# Fitting a minibinder to phenylalanyl-tRNA synthetase subunit alpha

A loop methionine sits beside a strand surface rich in other methionines on our target, the alpha subunit of phenylalanyl-tRNA synthetase from Flavobacteriaceae. A 68-residue minibinder covers this site with its first helix and third strand. Every structure and binding outcome here is computed, and none is measured.

Target sequence: MRKDIIIPEVENVYIVAIKEWNEDFGENSWYAYILNNSSEKLEMAMVVSHASGIINNEERKTGNFRHMFNEVLPETAVKVELLENNVLQLNNYFMLTYFQNGKLYEKNFTFEANSIIDDNTTELQSINRIGVIGK

Starting binder: SYIDRFYKLLEKYARRLYPDFSDEWEIVIEREDSPDGKMATLTGIIYDKNGEEIFRVDFHAPVSTANQ

Predicted complex (target, then binder):
Amino acid sequence: MRKDIIIPEVENVYIVAIKEWNEDFGENSWYAYILNNSSEKLEMAMVVSHASGIINNEERKTGNFRHMFNEVLPETAVKVELLENNVLQLNNYFMLTYFQNGKLYEKNFTFEANSIIDDNTTELQSINRIGVIGK
Amino acid sequence: SYIDRFYKLLEKYARRLYPDFSDEWEIVIEREDSPDGKMATLTGIIYDKNGEEIFRVDFHAPVSTANQ
Repeated sequence: MRKDIIIPEVENVYIVAIKEWNEDFGENSWYAYILNNSSEKLEMAMVVSHASGIINNEERKTGNFRHMFNEVLPETAVKVELLENNVLQLNNYFMLTYFQNGKLYEKNFTFEANSIIDDNTTELQSINRIGVIGK
Repeated sequence: SYIDRFYKLLEKYARRLYPDFSDEWEIVIEREDSPDGKMATLTGIIYDKNGEEIFRVDFHAPVSTANQ
């Protein structure tokens, strides 16, 4: 009956996971990116992330990872961090803060455990890439 | 200023993530320019009321931007 779903790609700023060649490992790896799908630059963009979950009935968690960027231009993405196999099987939480047009914004994104996979990718048309959009 | 915006961002992070954050905590911003004077490394550090480092982040910006 209802086919309309709320599609986050009409929103303007995301954390996304993009698979690309990792020369250090000689294989494809997933990377977290900030995607600026808006018409205005982001300034002082900071990402704080961590992962947690339950594996074999035991709680696992990481410390916080922190990355900051002077600017993120409109219709671009910047690479934040490698998502190693040990975090792909956990829930991954990203807090993104930035200034845009003089205002300070905060957005929070989650990737559920094992959800960063090819089957969950979608087109990121502004940058002509494919990836998994954080929720 | 550019440095004031960085401070405000760190303060927002601190209030968001640390329930005990208070005026007794300290936010420090340090800057180190590259040898050629074109890029600045900016470091933000949050210390709790006991002087323990709780959070640290750094990034690079052009010196012209950092001077704004």

The binder's helix lays Y2, R5, F6 and L9 against that methionine, target M44, while its strand sets F55, V57 and F59 across target M46, V48 and M68. Each design makes one swap in the template, meaning the best binder so far, and is compared with it.

## F to W at position 6

Does this design bind the target more tightly than the template?

Prediction: No, binding is far weaker.

Binder F6 rests on target M44 and M68. With tryptophan, the complex has no reliable predicted arrangement, so there are no new contacts to inspect. The larger ring may not fit between the methionines. The template keeps F6.

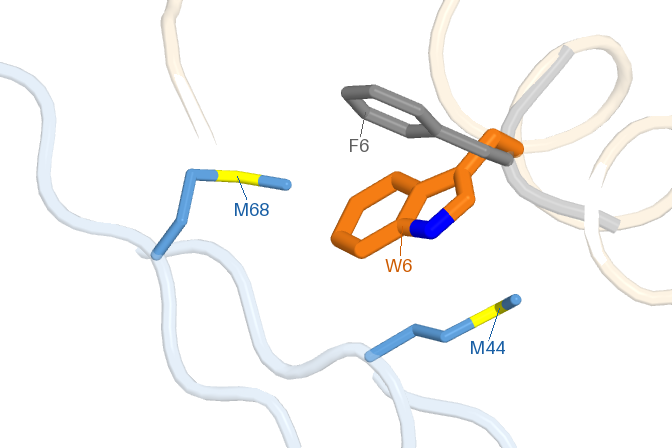
F to W at position 6, with the old side chain gray, the new one orange, and target M44 and M68 blue. The close-ups each come from a single predicted structure, whose polar contacts are dashed; the text goes by what most predictions agree on, which may be fewer bonds.

## L to F at position 9

What is the binding verdict on this swap?

Prediction: Unfavorable, with much weaker binding.

One helical turn along, binder L9 nestles among target M44, M46 and F99. The phenylalanine design cannot be placed with confidence, perhaps because a rigid ring crowds a space that suits leucine. L9 stays.

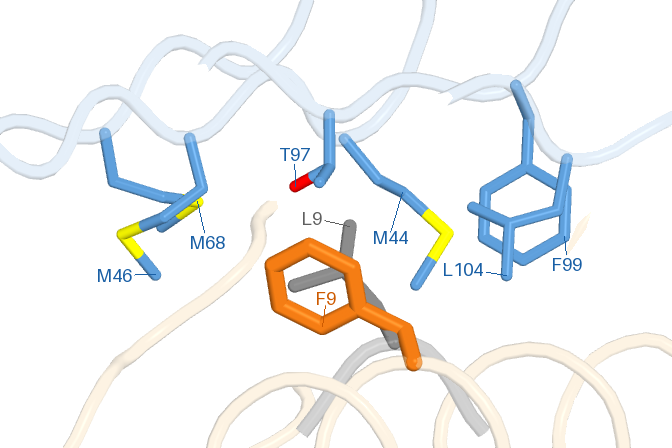
L to F at position 9, among target M44, M46, M68, T97, F99 and L104.

## F to R at position 59

Does this design bind less well than the template?

Prediction: Yes, far less well.

On the binder's strand, F59 lies against target M68 and N70. Arginine leaves the docking uncertain, plausibly because burying a charge beside methionine is costly. The swap is dropped.

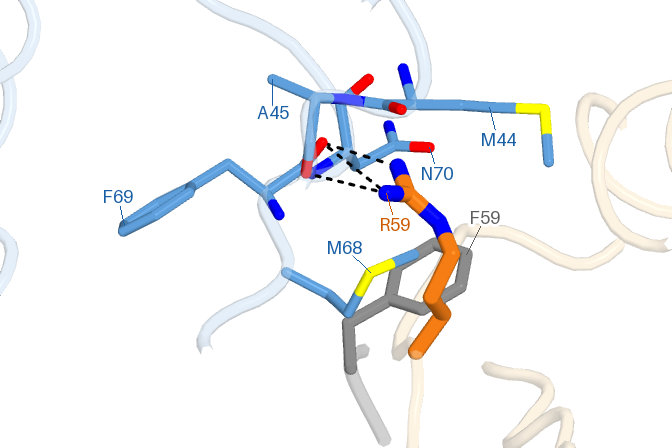
F to R at position 59, near target M44, A45, M68, F69 and N70.

## H to I at position 60

Where does this design belong: stronger binder, weaker binder or no change?

Prediction: Essentially no change.

Histidine and isoleucine both only graze target N70 from this strand position, which probably explains why the choice matters little. The template keeps H60.

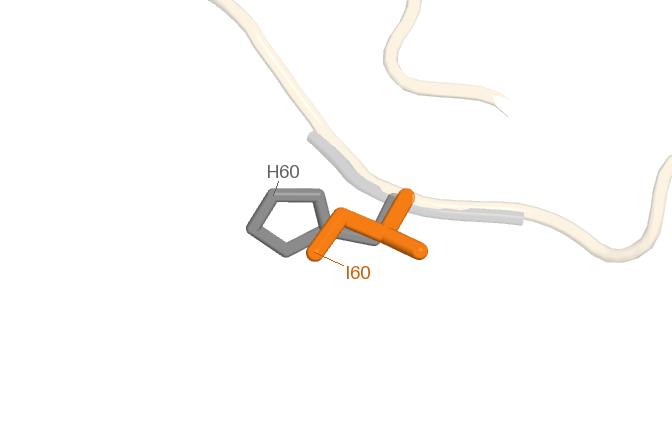
H to I at position 60, with no target residue close enough to draw.

## F to L at position 6

Gain, loss or no change from this swap?

Prediction: Loss.

Leucine keeps the helix's contact with target M44 but misses M68. Binder Y2 loses its hydrogen bond to target N70, and binder L17 and A61 come away from target M95 and N70, respectively. A new hydrogen bond from binder Y13 to target T97 apparently cannot compensate. F6 stays.

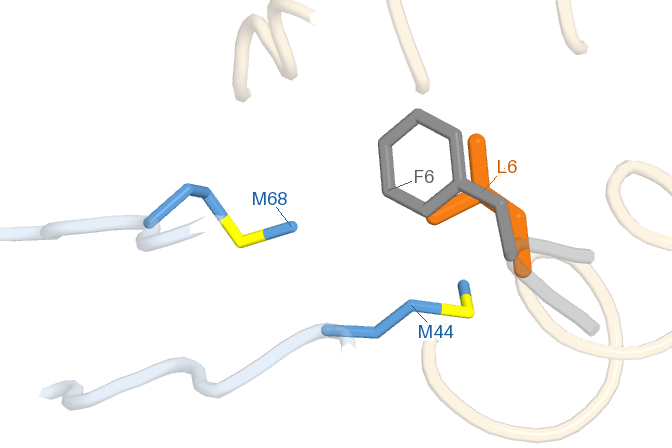
F to L at position 6, beside target M44 and M68.

## F to V at position 6

Should we worry that this swap might wreck binding?

Prediction: Yes, binding is expected to worsen greatly.

Valine also reaches target M44 but not M68. Binder Y2 and L17 lose the same contacts as with leucine, and binder V57 parts from target M68. Binder Y13 gains a hydrogen bond to target T97, and binder F59 now meets target M44. Together, the swaps at position 6 suggest that phenylalanine is sized to span both methionines, and the template keeps it.

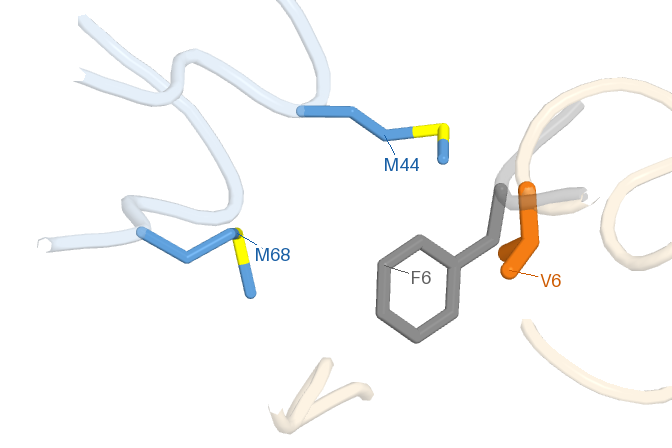
F to V at position 6, beside target M44 and M68.

## K to H at position 12

Does this design hold the target more tightly than the template?

Prediction: Yes, it binds more tightly.

On the binder's helix, K12 leans on target L104 and E106 and forms a salt bridge with the latter. Histidine keeps the L104 contact and hydrogen-bonds to E106 instead. Its compact ring may serve both neighbors while giving up less freedom of motion than lysine. This design becomes the template.

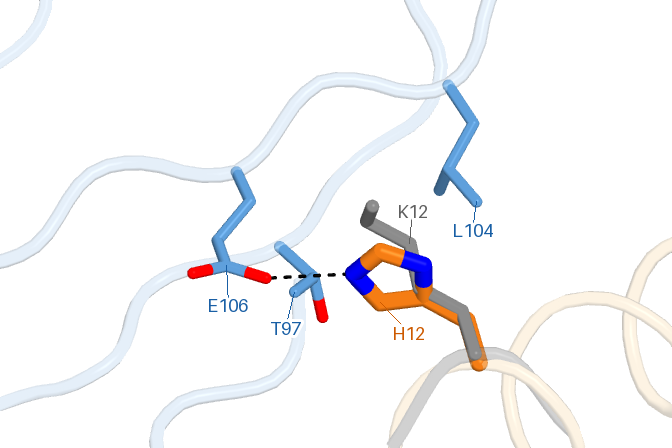
K to H at position 12, near target T97, L104 and E106.

## K to E at position 8

What is the verdict on this charge reversal?

Prediction: Favorable, with stronger binding.

Both side chains touch target F99 from the helix. The new contact appears on the strand, where binder R56 makes a backbone hydrogen bond to target R66. Glutamate might steady the helix by offsetting nearby positive charge, though the local contacts do not settle the cause. E8 joins H12 in the template.

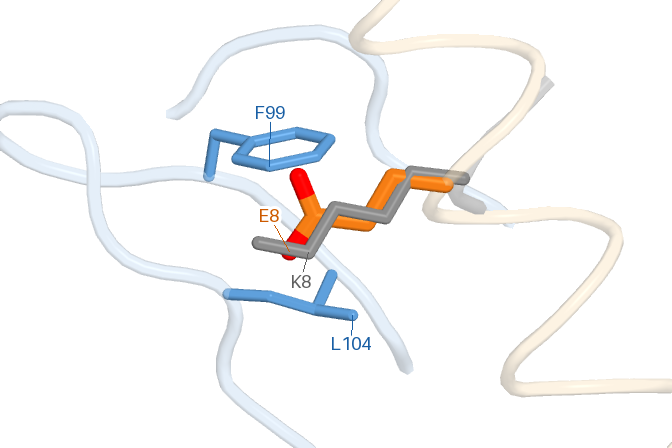
K to E at position 8, near target F99 and L104.

## A to V at position 61

Does this design bind the target less well than the template?

Prediction: No, about as well.

Valine, like alanine, sits against target N70 from the strand. Binder F59 picks up contacts with target M44 and F69, so added contacts alone do not guarantee a better prediction. A61 stays.

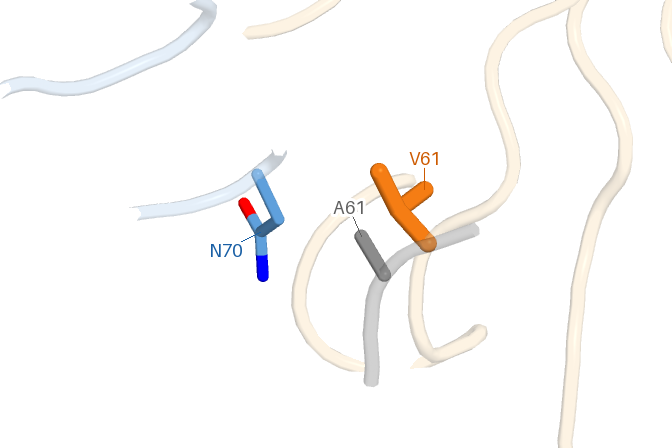
A to V at position 61, beside target N70.

## D to I at position 58

Is this a stronger binder, a weaker binder or neither?

Prediction: A weaker binder.

Binder D58, on the strand, only brushes target M68, and isoleucine finds no lasting partner. The helix contacts change too: binder L9 leaves target M44 and F99, and binder L17 leaves target M95. Binder Y13 settles against target T97, hydrogen-bonding to it and to the target's M46 backbone. This suggests that the binder sits differently on the site. D58 stays.

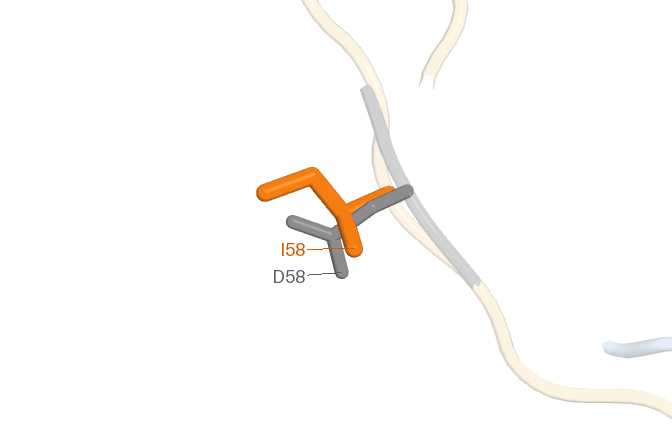
D to I at position 58, with the old binder overlaid on the new pose and no target residue near enough to draw.

## E to L at position 8

Does this swap bring a gain, a loss or no change?

Prediction: A loss.

Binder E8 touches target F99, whereas leucine makes no consistent target contact. Binder L9 also loses target M44 and F99, although binder Y13 gains hydrogen bonds to target T97 and the backbone of target M46 and M95. The helix seems to shift, so a greasier side chain need not pack better. E8 stays.

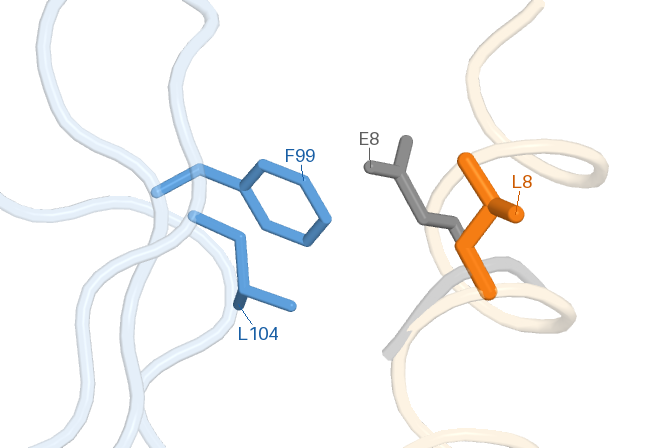
E to L at position 8, near target F99 and L104.

## D to F at position 58

Is there reason to fear that this swap harms binding?

Prediction: Yes, binding worsens.

Phenylalanine skims target M68 much as aspartate does. Binder L9 again loses target M44, while binder Y13 meets target T97 and hydrogen-bonds to the backbone of target M46 and M95. The cost therefore looks indirect. The template is unchanged.

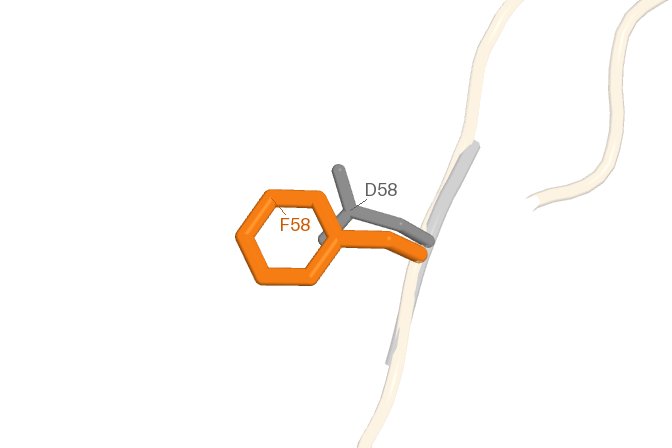
D to F at position 58, with no target residue within drawing range.

## D to V at position 58

Does this design bind more tightly than the template?

Prediction: No, binding is weaker.

Valine has no stable contact with the target, and binder L9, Y13 and L17 change partners just as with isoleucine. All three hydrophobic replacements fare worse, suggesting that aspartate helps maintain the binder's shape or seating. D58 remains.

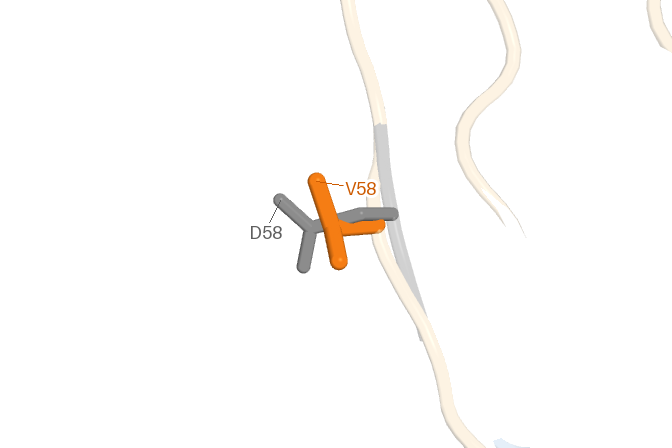
D to V at position 58, with no target residue close enough to show.

## F to L at position 59

What is the binding verdict here?

Prediction: Favorable, with stronger binding.

Leucine preserves this strand position's contacts with target M68 and N70 and adds target M44. Its branched shape may fit the methionines better than a flat ring, without the charge that arginine brings. L59 enters the template.

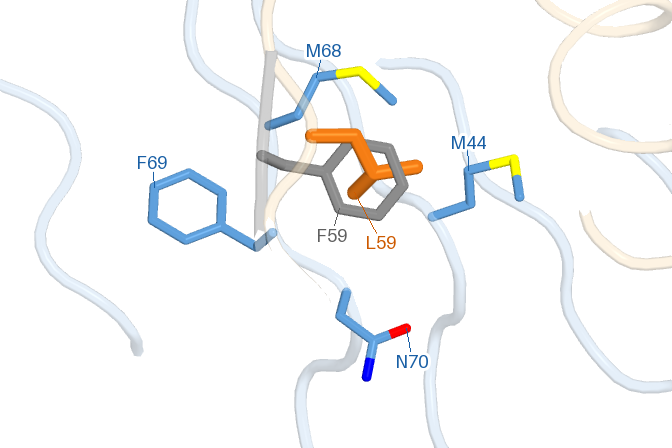
F to L at position 59, among target M44, M68, F69 and N70.

## R to V at position 16

Does this design bind less well than the template?

Prediction: No, about equally well.

On the helix, binder R16 lies against target M95 and E106 and forms a salt bridge with E106. Valine touches both without the bridge, suggesting that this charge pair adds little overall. The template keeps R16.

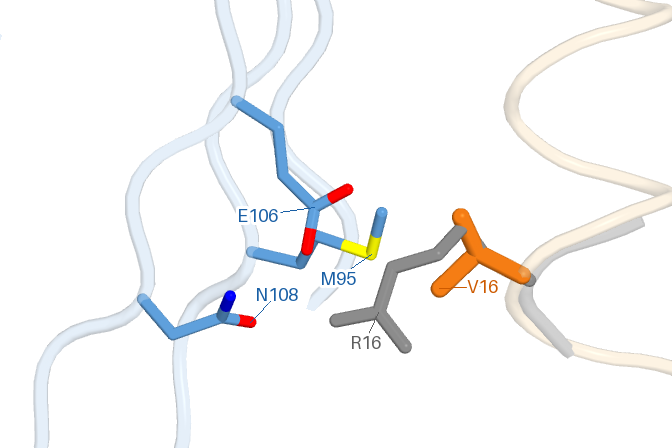
R to V at position 16, near target M95, E106 and N108.

## R to K at position 5

Which bin fits this design: stronger binder, weaker binder or no change?

Prediction: No real change.

Lysine reproduces arginine's contacts from the helix, pairing with target E43 and resting on target M44 and F99. Either long, positive side chain seems to serve. R5 stays.

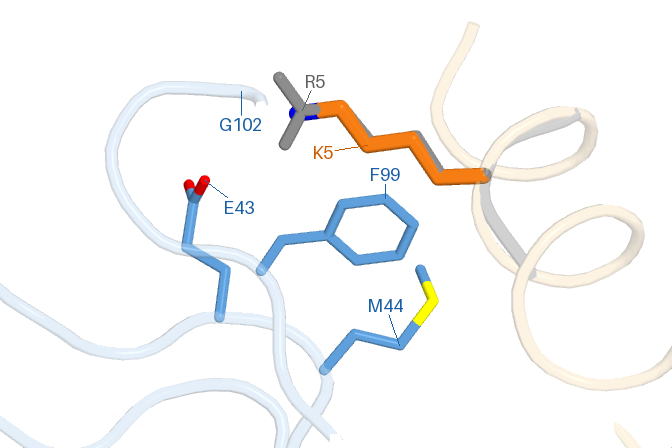
R to K at position 5, near target E43, M44, F99 and G102.

## The best design overall

The best design carries K to H at position 12, K to E at position 8 and F to L at position 59. It is predicted to bind far better than the starting binder, and its interface is modelled with confidence.

Final binder: SYIDRFYELLEHYARRLYPDFSDEWEIVIEREDSPDGKMATLTGIIYDKNGEEIFRVDLHAPVSTANQ

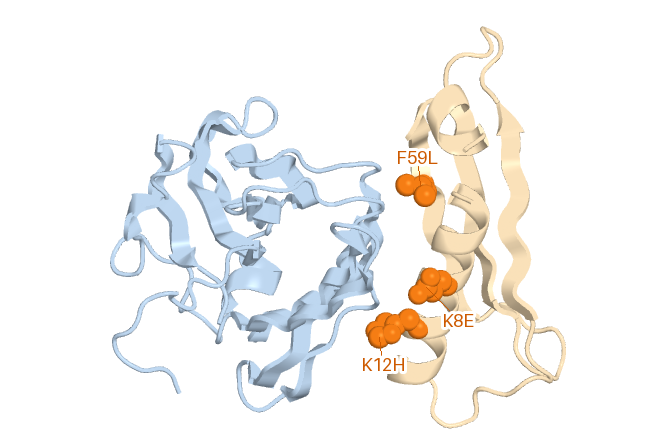
The whole final complex, with the target pale blue, the binder pale orange and side chains that differ from the start as orange spheres.

## What this target wants

The predictions favor closely sized hydrophobic side chains over target M44, M46 and M68: phenylalanine at binder position 6 and leucine at 9 and 59. Binder Y2, Y13, L17, F55 and V57 extend the interface, though no swap tests them.

Around that core, they favor histidine at binder position 12, facing target L104 and E106, glutamate at 8, and aspartate at 58 despite its scant contact. Binder positions 5, 16, 60 and 61 each tolerate the one alternative tried.

They disfavor larger or smaller hydrophobic residues at binder position 6, phenylalanine at 9, arginine at 59, leucine at 8 and hydrophobic side chains at 58. New hydrogen bonds from binder Y13 repeatedly accompany lost packing and weaker predicted binding, so the modelled priority is to keep the target's methionines snugly covered.